A threonine in a surface loop of dTDP-4-dehydrorhamnose 3,5-epimerase, an enzyme of rhamnose biosynthesis, sat at the centre of this site, touched by both helices of a 71-residue minibinder.

Target sequence: MNIIDTALPDVKILKPQVFKDGRGFFMETFRDGWFKENIADCSFVQENHSKSGKGVLRGLHYQTENTQGKLVRVVVGEVFDVAVDMREGSPTFGKWTGATLSAQNQYQLWIPEGFAHGFYVLGDAAEVVYKCTDYYNPKAEHSLIWNDPTVGIDWPLQGEPNLSPKDLAGKVLAEAVTFG

Starting binder: VSDDDDPNSPAGRRARIADRVRRLFIRYLEQALAELREGEAAGDRERNRAIMREVLRRYRLVQKFLRELAQ

Folding the sequences together gives this model.
Amino acid sequence: MNIIDTALPDVKILKPQVFKDGRGFFMETFRDGWFKENIADCSFVQENHSKSGKGVLRGLHYQTENTQGKLVRVVVGEVFDVAVDMREGSPTFGKWTGATLSAQNQYQLWIPEGFAHGFYVLGDAAEVVYKCTDYYNPKAEHSLIWNDPTVGIDWPLQGEPNLSPKDLAGKVLAEAVTFG
Amino acid sequence: VSDDDDPNSPAGRRARIADRVRRLFIRYLEQALAELREGEAAGDRERNRAIMREVLRRYRLVQKFLRELAQ
């Protein structure tokens, strides 16, 4: 497992070792002891799987109660995956980083607590699987608007993005609930 | 007393949002300046040109938002 730094010190790209032969491939995608020692001393309690079509943009999501760290990977297709620092006291508050995650590259993105998460589907579809460090709490879930001008995410758009009504109604950073 | 003077009016709320956006952009510029100083120390001109392109892109986004907010 290789660690690749991002523009945000707390957000990491993880690359598993992939063993290939004429029959296919094998990889260890997660090892709890290694993750606790090298990335974050946390426990994952939930795992979600989504499928999203062409042009779908989901996010940016965070929870102010049951705050989640997320370990994100793509099992089918390709996404541009994004984290935004929502911790107002942080030296990187309001900064973002992104990574291309795909079935081909097997990159994973570690998104700590206090960050908002979203992704944009590249190509025809993507299936995203992610582990969470706490349970989904819809009453504490918020959306940061995907095109906030002060965050300024440089999405690799391939046309008009397709968002849910909730995500279209996301708050600009100037109005968003933040972590102190 | 006009709508512009009432902090609880729609115009007052837009003024508060605009002020917060400008302060957040200043904070971004402070972060960008620190990065430019690192690039100068390292002699990395390509990195600094990329930083300046992003500063301009971000400025255009902020100005567009502020114009639309004022409408």

All structures and binding effects here were predicted by a model, and none should be taken as an experimental result.

That threonine was the target's Thr150. The binder's first helix ran across it and Phe93, reaching Glu175 at one end and Lys95 at the other, while the second followed the target loop from Pro149 to Asp154. Residues numbered up to 71 below are the binder's, and higher ones are the target's. Each step was built on the best design so far, which I call the template.

With Val21 to Tyr and Leu61 to Lys present, the binder's predicted hold loosened sharply, and no reliable pose emerged. Val21 had rested on the target's Thr150, and Leu61 on Pro149. A tyrosine may have been too bulky there, but the two changes were not separated.

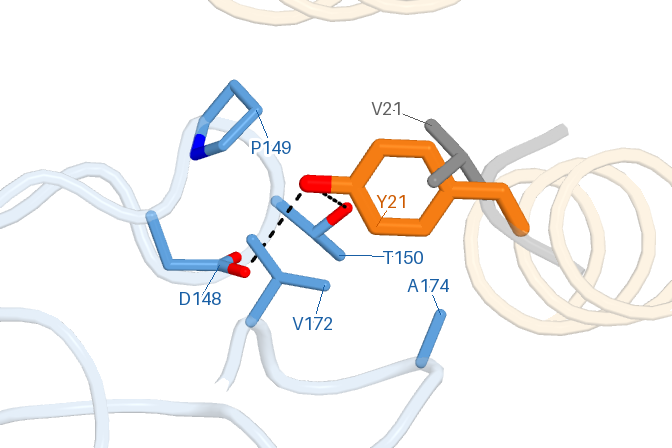
Val21 to Tyr near the target's Pro149, Thr150 and Ala174, with the old side chain gray, the new one orange and target residues blue. Dashes in these pictures mark polar contacts in a single prediction; the text follows the consensus of the predictions, so the two can differ.

For Asp6 to Asn, the model expected binding to stay about level. This loop position had no lasting contact with the target in either form, so its charge probably mattered little. The template stayed.

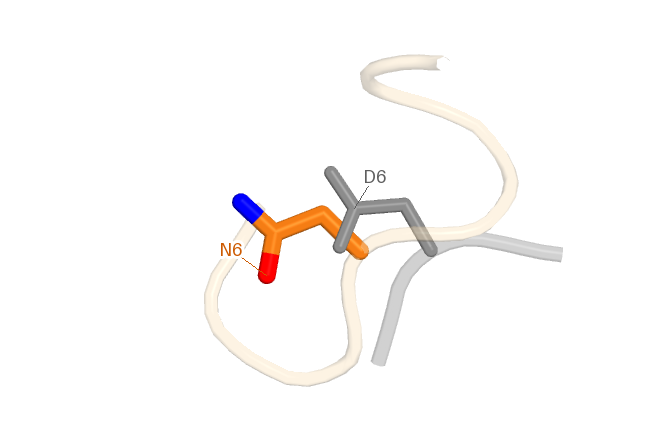
Asp6 to Asn, with no target residue near enough to draw.

Predicted affinity following Gln31 to Trp and Arg57 to Gln was roughly maintained. Trp31 still lay against the target's Lys95 but lost the glutamine's hydrogen bond to the Pro91 backbone. Gln57 gave up the arginine's contacts with Gly152 and Asp154, and the Glu35 salt bridge to Lys95 also went. Either these polar links were dispensable or the large indole made up for them. Neither change was kept.

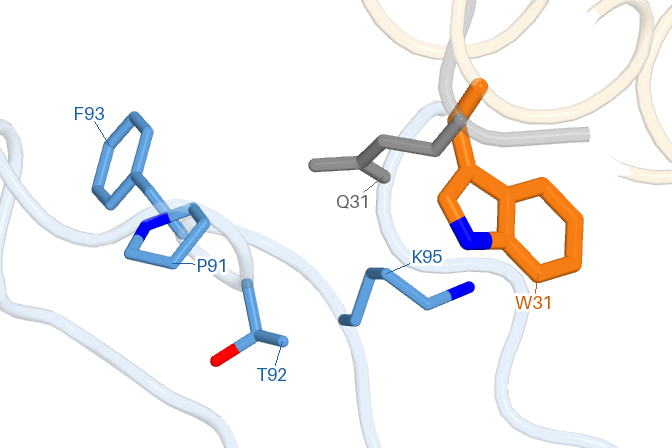
Gln31 to Trp beside the target's Pro91, Phe93 and Lys95.

Once Glu35 to His, Arg57 to Gln and Arg58 to Leu were in place, the modelled hold was far looser, with no dependable pose. Glu35 had paired with the target's Lys95, and the arginines had hydrogen-bonded to the backbone from Thr150 to Gly152. Gln57 had just been tolerated, which cast suspicion on the other two changes or on the combined loss.

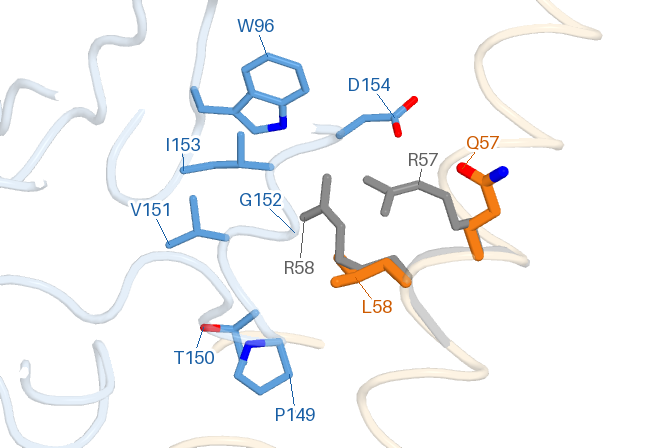
Arg58 to Leu and Arg57 to Gln, laid onto the earlier pose along the target's Pro149 to Asp154.

For Arg20 to Ser, Leu24 to Met and Phe65 to Asn, the model expected binding to fall steeply and could not settle on a placement. Arg20 had leaned on the target's Ala174, Leu24 had nestled among Phe93, Thr150, Leu173 and Ala174, and Phe65 had covered Pro149 and Val172. Disturbing so much nonpolar packing at once was the likely cause.

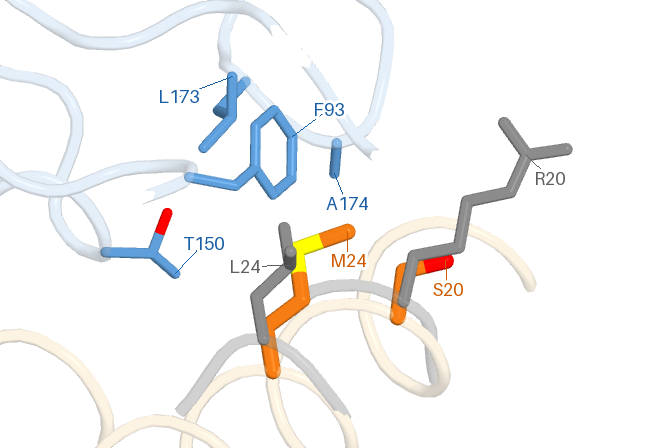
Leu24 to Met and Arg20 to Ser, laid onto the earlier pose near the target's Phe93, Thr150, Leu173 and Ala174.

Computed affinity after Leu24 to Arg, Arg27 to Gln and Phe65 to Tyr dropped far below the template's, again without a trustworthy pose. Burying a charge in the largely hydrophobic spot that held Leu24 looked costly. However, Arg27 had bonded to the target's Glu88 and Ser90 backbone, and Tyr65 added a hydroxyl to a nonpolar contact, so either could have contributed.

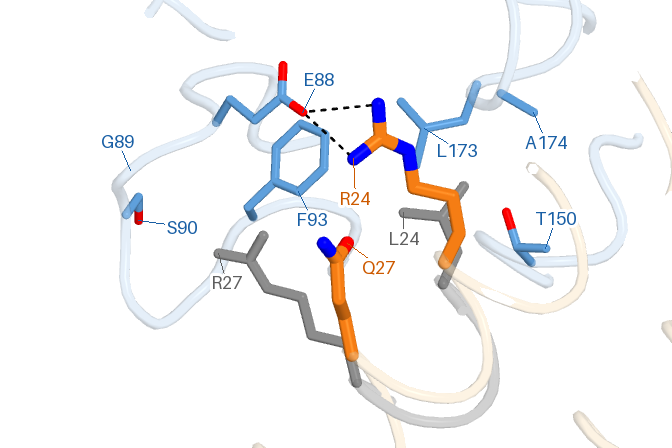
Leu24 to Arg and Arg27 to Gln near the target's Glu88, Ser90, Phe93 and Leu173.

With Glu54 to Asp, Arg58 to Val and Leu61 to Arg, the predicted hold tightened, and this became the template. Val58 gave up the arginine's bonds to the target's Thr150 and Val151 backbone and only brushed the loop. Arg61 kept the contact with Pro149 and added a hydrogen bond to the Ile153 backbone, while Asp54 lost a faint touch on Gly152. A compact side chain at 58 may have let the helix sit more comfortably, though no change was tested alone.

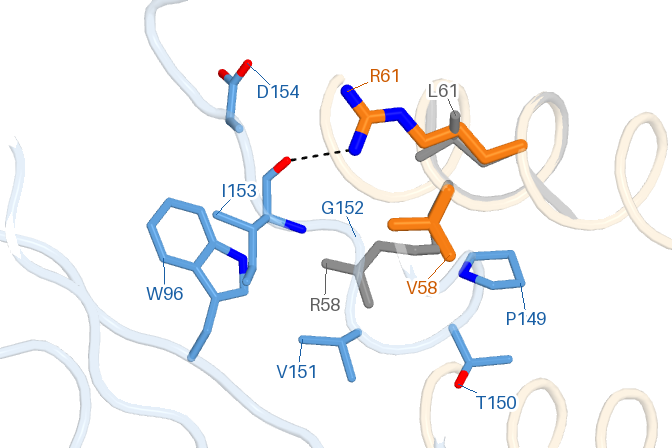
Arg58 to Val and Leu61 to Arg against the target's Pro149, Thr150, Gly152 and Ile153.

For Arg20 to Met and Phe25 to Arg, the model expected much weaker binding and gave no credible pose. In the template, Arg20 had formed a salt bridge with the target's Glu88, which methionine could not supply. Phe25 had only grazed Thr150, but it may have supported the binder's own fold.

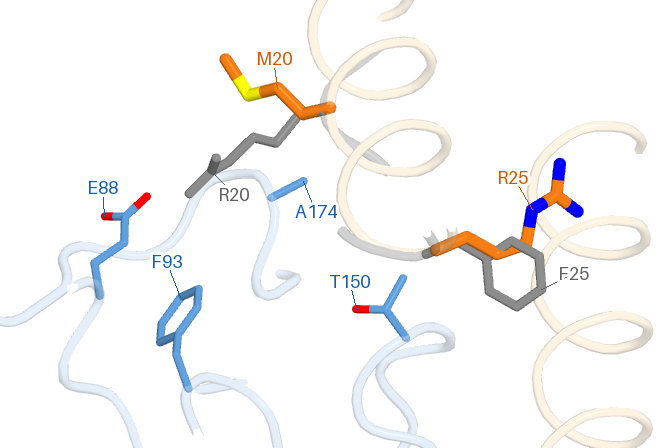
Arg20 to Met and Phe25 to Arg, laid onto the earlier pose near the target's Glu88, Thr150 and Ala174.

Predicted affinity following Arg27 to Gln and Glu35 to Gln decreased. Arg27 had lain on the target's Phe93 and bonded to the Ser90 backbone, whereas the shorter Gln27 hardly reached Phe93. Neutral Gln35 kept only a slight contact with Lys95 in place of the salt bridge. Both losses plausibly counted, and the template stayed.

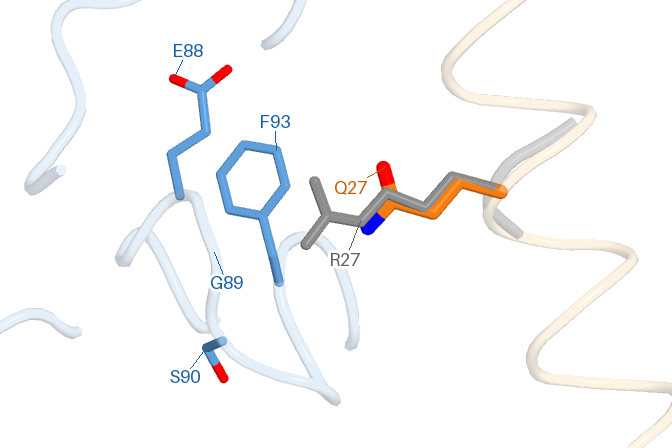
Arg27 to Gln beside the target's Glu88, Ser90 and Phe93.

When Tyr28 to Arg was present, the modelled hold tightened, and the change was carried forward. The tyrosine had just skimmed the target's Thr150, but the arginine hydrogen-bonded to the backbone of Thr150 and Val151. Arg57 also gained a salt bridge with Asp154, and Val58 settled onto Thr150. Arginine suits exposed backbone carbonyls, and these gains apparently outweighed its nearness to the positive Lys95.

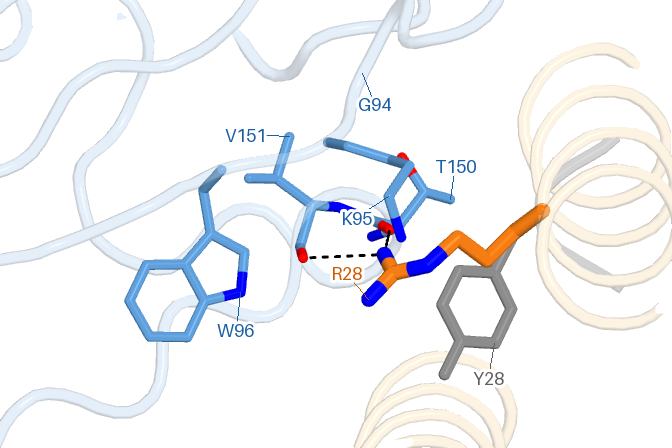
Tyr28 to Arg near the target's Lys95, Thr150 and Val151.

For Asn8 to Asp, Arg23 to Glu and Phe65 to His, the model expected binding to fall, so none was kept. Positions 8 and 23 made no steady contact before or after. The smaller, more polar His65 stayed on the target's Pro149 but lost Val172. That was the most visible explanation, although the added negative charge could also have mattered.

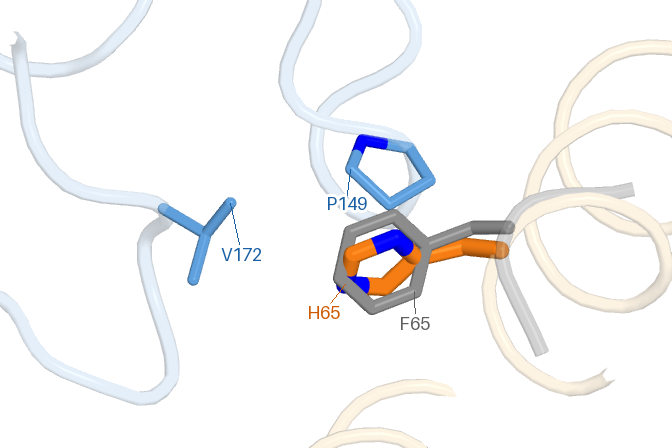
Phe65 to His beside the target's Pro149 and Val172.

Computed affinity after Val58 to Gln fell far below the template's. The glutamine traded packing on the target's Thr150 for hydrogen bonds to the Thr150 and Val151 backbone, and Arg61 gained one to Gly152. Meanwhile, Arg28 lost its bond to Val151 and Arg57 its bond to Gly152. The longer polar side chain seemed to compete with its neighbours for the same backbone, so new hydrogen bonds were no guarantee of a gain.

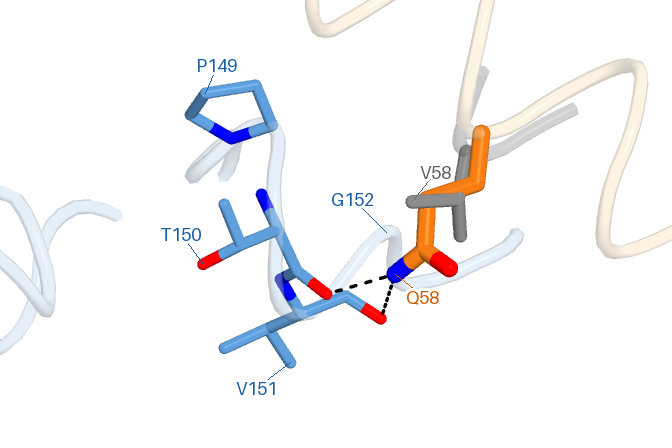
Val58 to Gln against the target's Thr150, Val151 and Gly152.

With Arg61 to Leu, the predicted hold stayed about the same, and the template kept its arginine. Leucine still rested on the target's Pro149 but could not bond to Ile153. That bond therefore seemed to add little, hinting that the earlier three-change gain owed more to Val58 or Asp54.

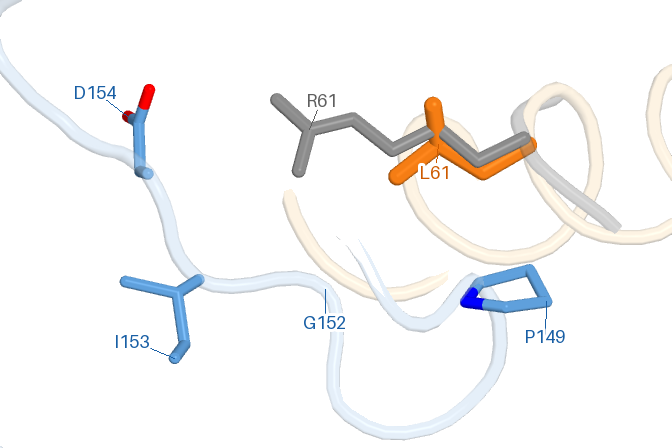
Arg61 to Leu near the target's Pro149, Gly152 and Ile153.

For Leu24 to Ala and Phe25 to Lys, the model expected a steep fall in binding and found no convincing pose. Alanine was probably too small to fill the leucine's place among the target's Thr150, Leu173 and Ala174. Lysine also put a charge where Phe25 had lightly touched Thr150, so the blame could not be divided.

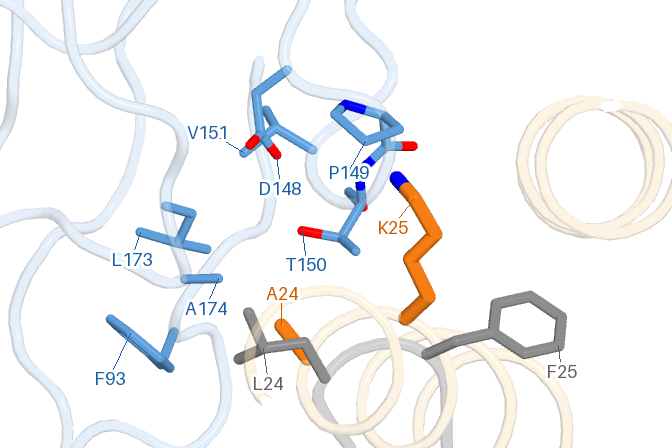
Leu24 to Ala and Phe25 to Lys, laid onto the earlier pose near the target's Phe93, Thr150, Leu173 and Ala174.

Predicted affinity following Val21 to Thr and Ile51 to Thr increased, and both changes were kept. Thr21, similar in shape to valine, made the same light contact with the target's Thr150 and Ala174. Position 51 had no steady contact either way, and Arg28 lost its bond to Val151. The contacts did not explain this gain.

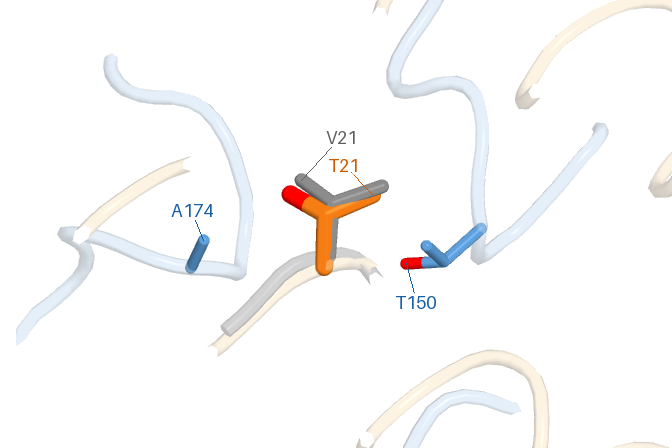
Val21 to Thr beside the target's Thr150 and Ala174.

That design was the best overall, with a confidently modelled interface and far better predicted binding than the start. It carried Val21 to Thr, Tyr28 to Arg, Ile51 to Thr, Glu54 to Asp, Arg58 to Val and Leu61 to Arg.

Final binder: VSDDDDPNSPAGRRARIADRTRRLFIRRLEQALAELREGEAAGDRERNRATMRDVLRVYRRVQKFLRELAQ

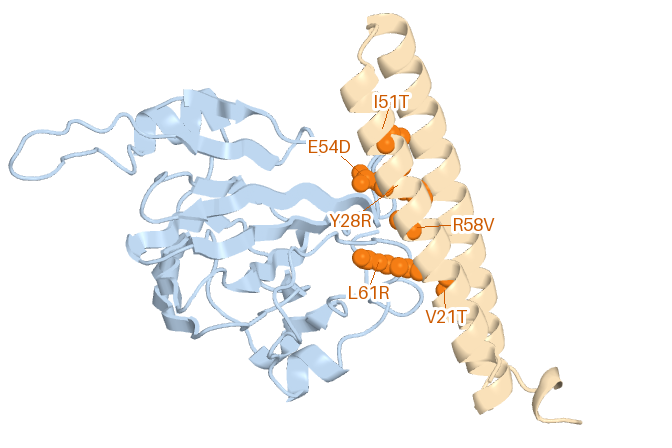
The final complex, with the target pale blue, the binder pale orange and side chains that differ from the start as orange spheres.

The predictions favored a nonpolar centre on the binder: Leu24 among the target's Phe93, Thr150, Leu173 and Ala174, Phe65 over Pro149 and Val172, and compact Val58 and Val62 against Thr150. Position 21 did well with a small, branched side chain, and 61 accepted leucine or arginine on Pro149. Arginine was preferred to tyrosine at 28, although its backbone bonds were not steady features of the final model.

Around that centre, the best design placed Arg20 at the target's Glu88, Arg27 at Phe93 and the nearby backbone, and Glu35 at Lys95. Arg13 also paired with Glu175, but was never varied. The clearest thing to avoid was glutamine at 58. The predictions also went against bulk at 21, replacing Leu24 or Phe65, a positive charge at 25, and removing the charges at 20, 27 and 35, though each of those was tested only alongside other changes.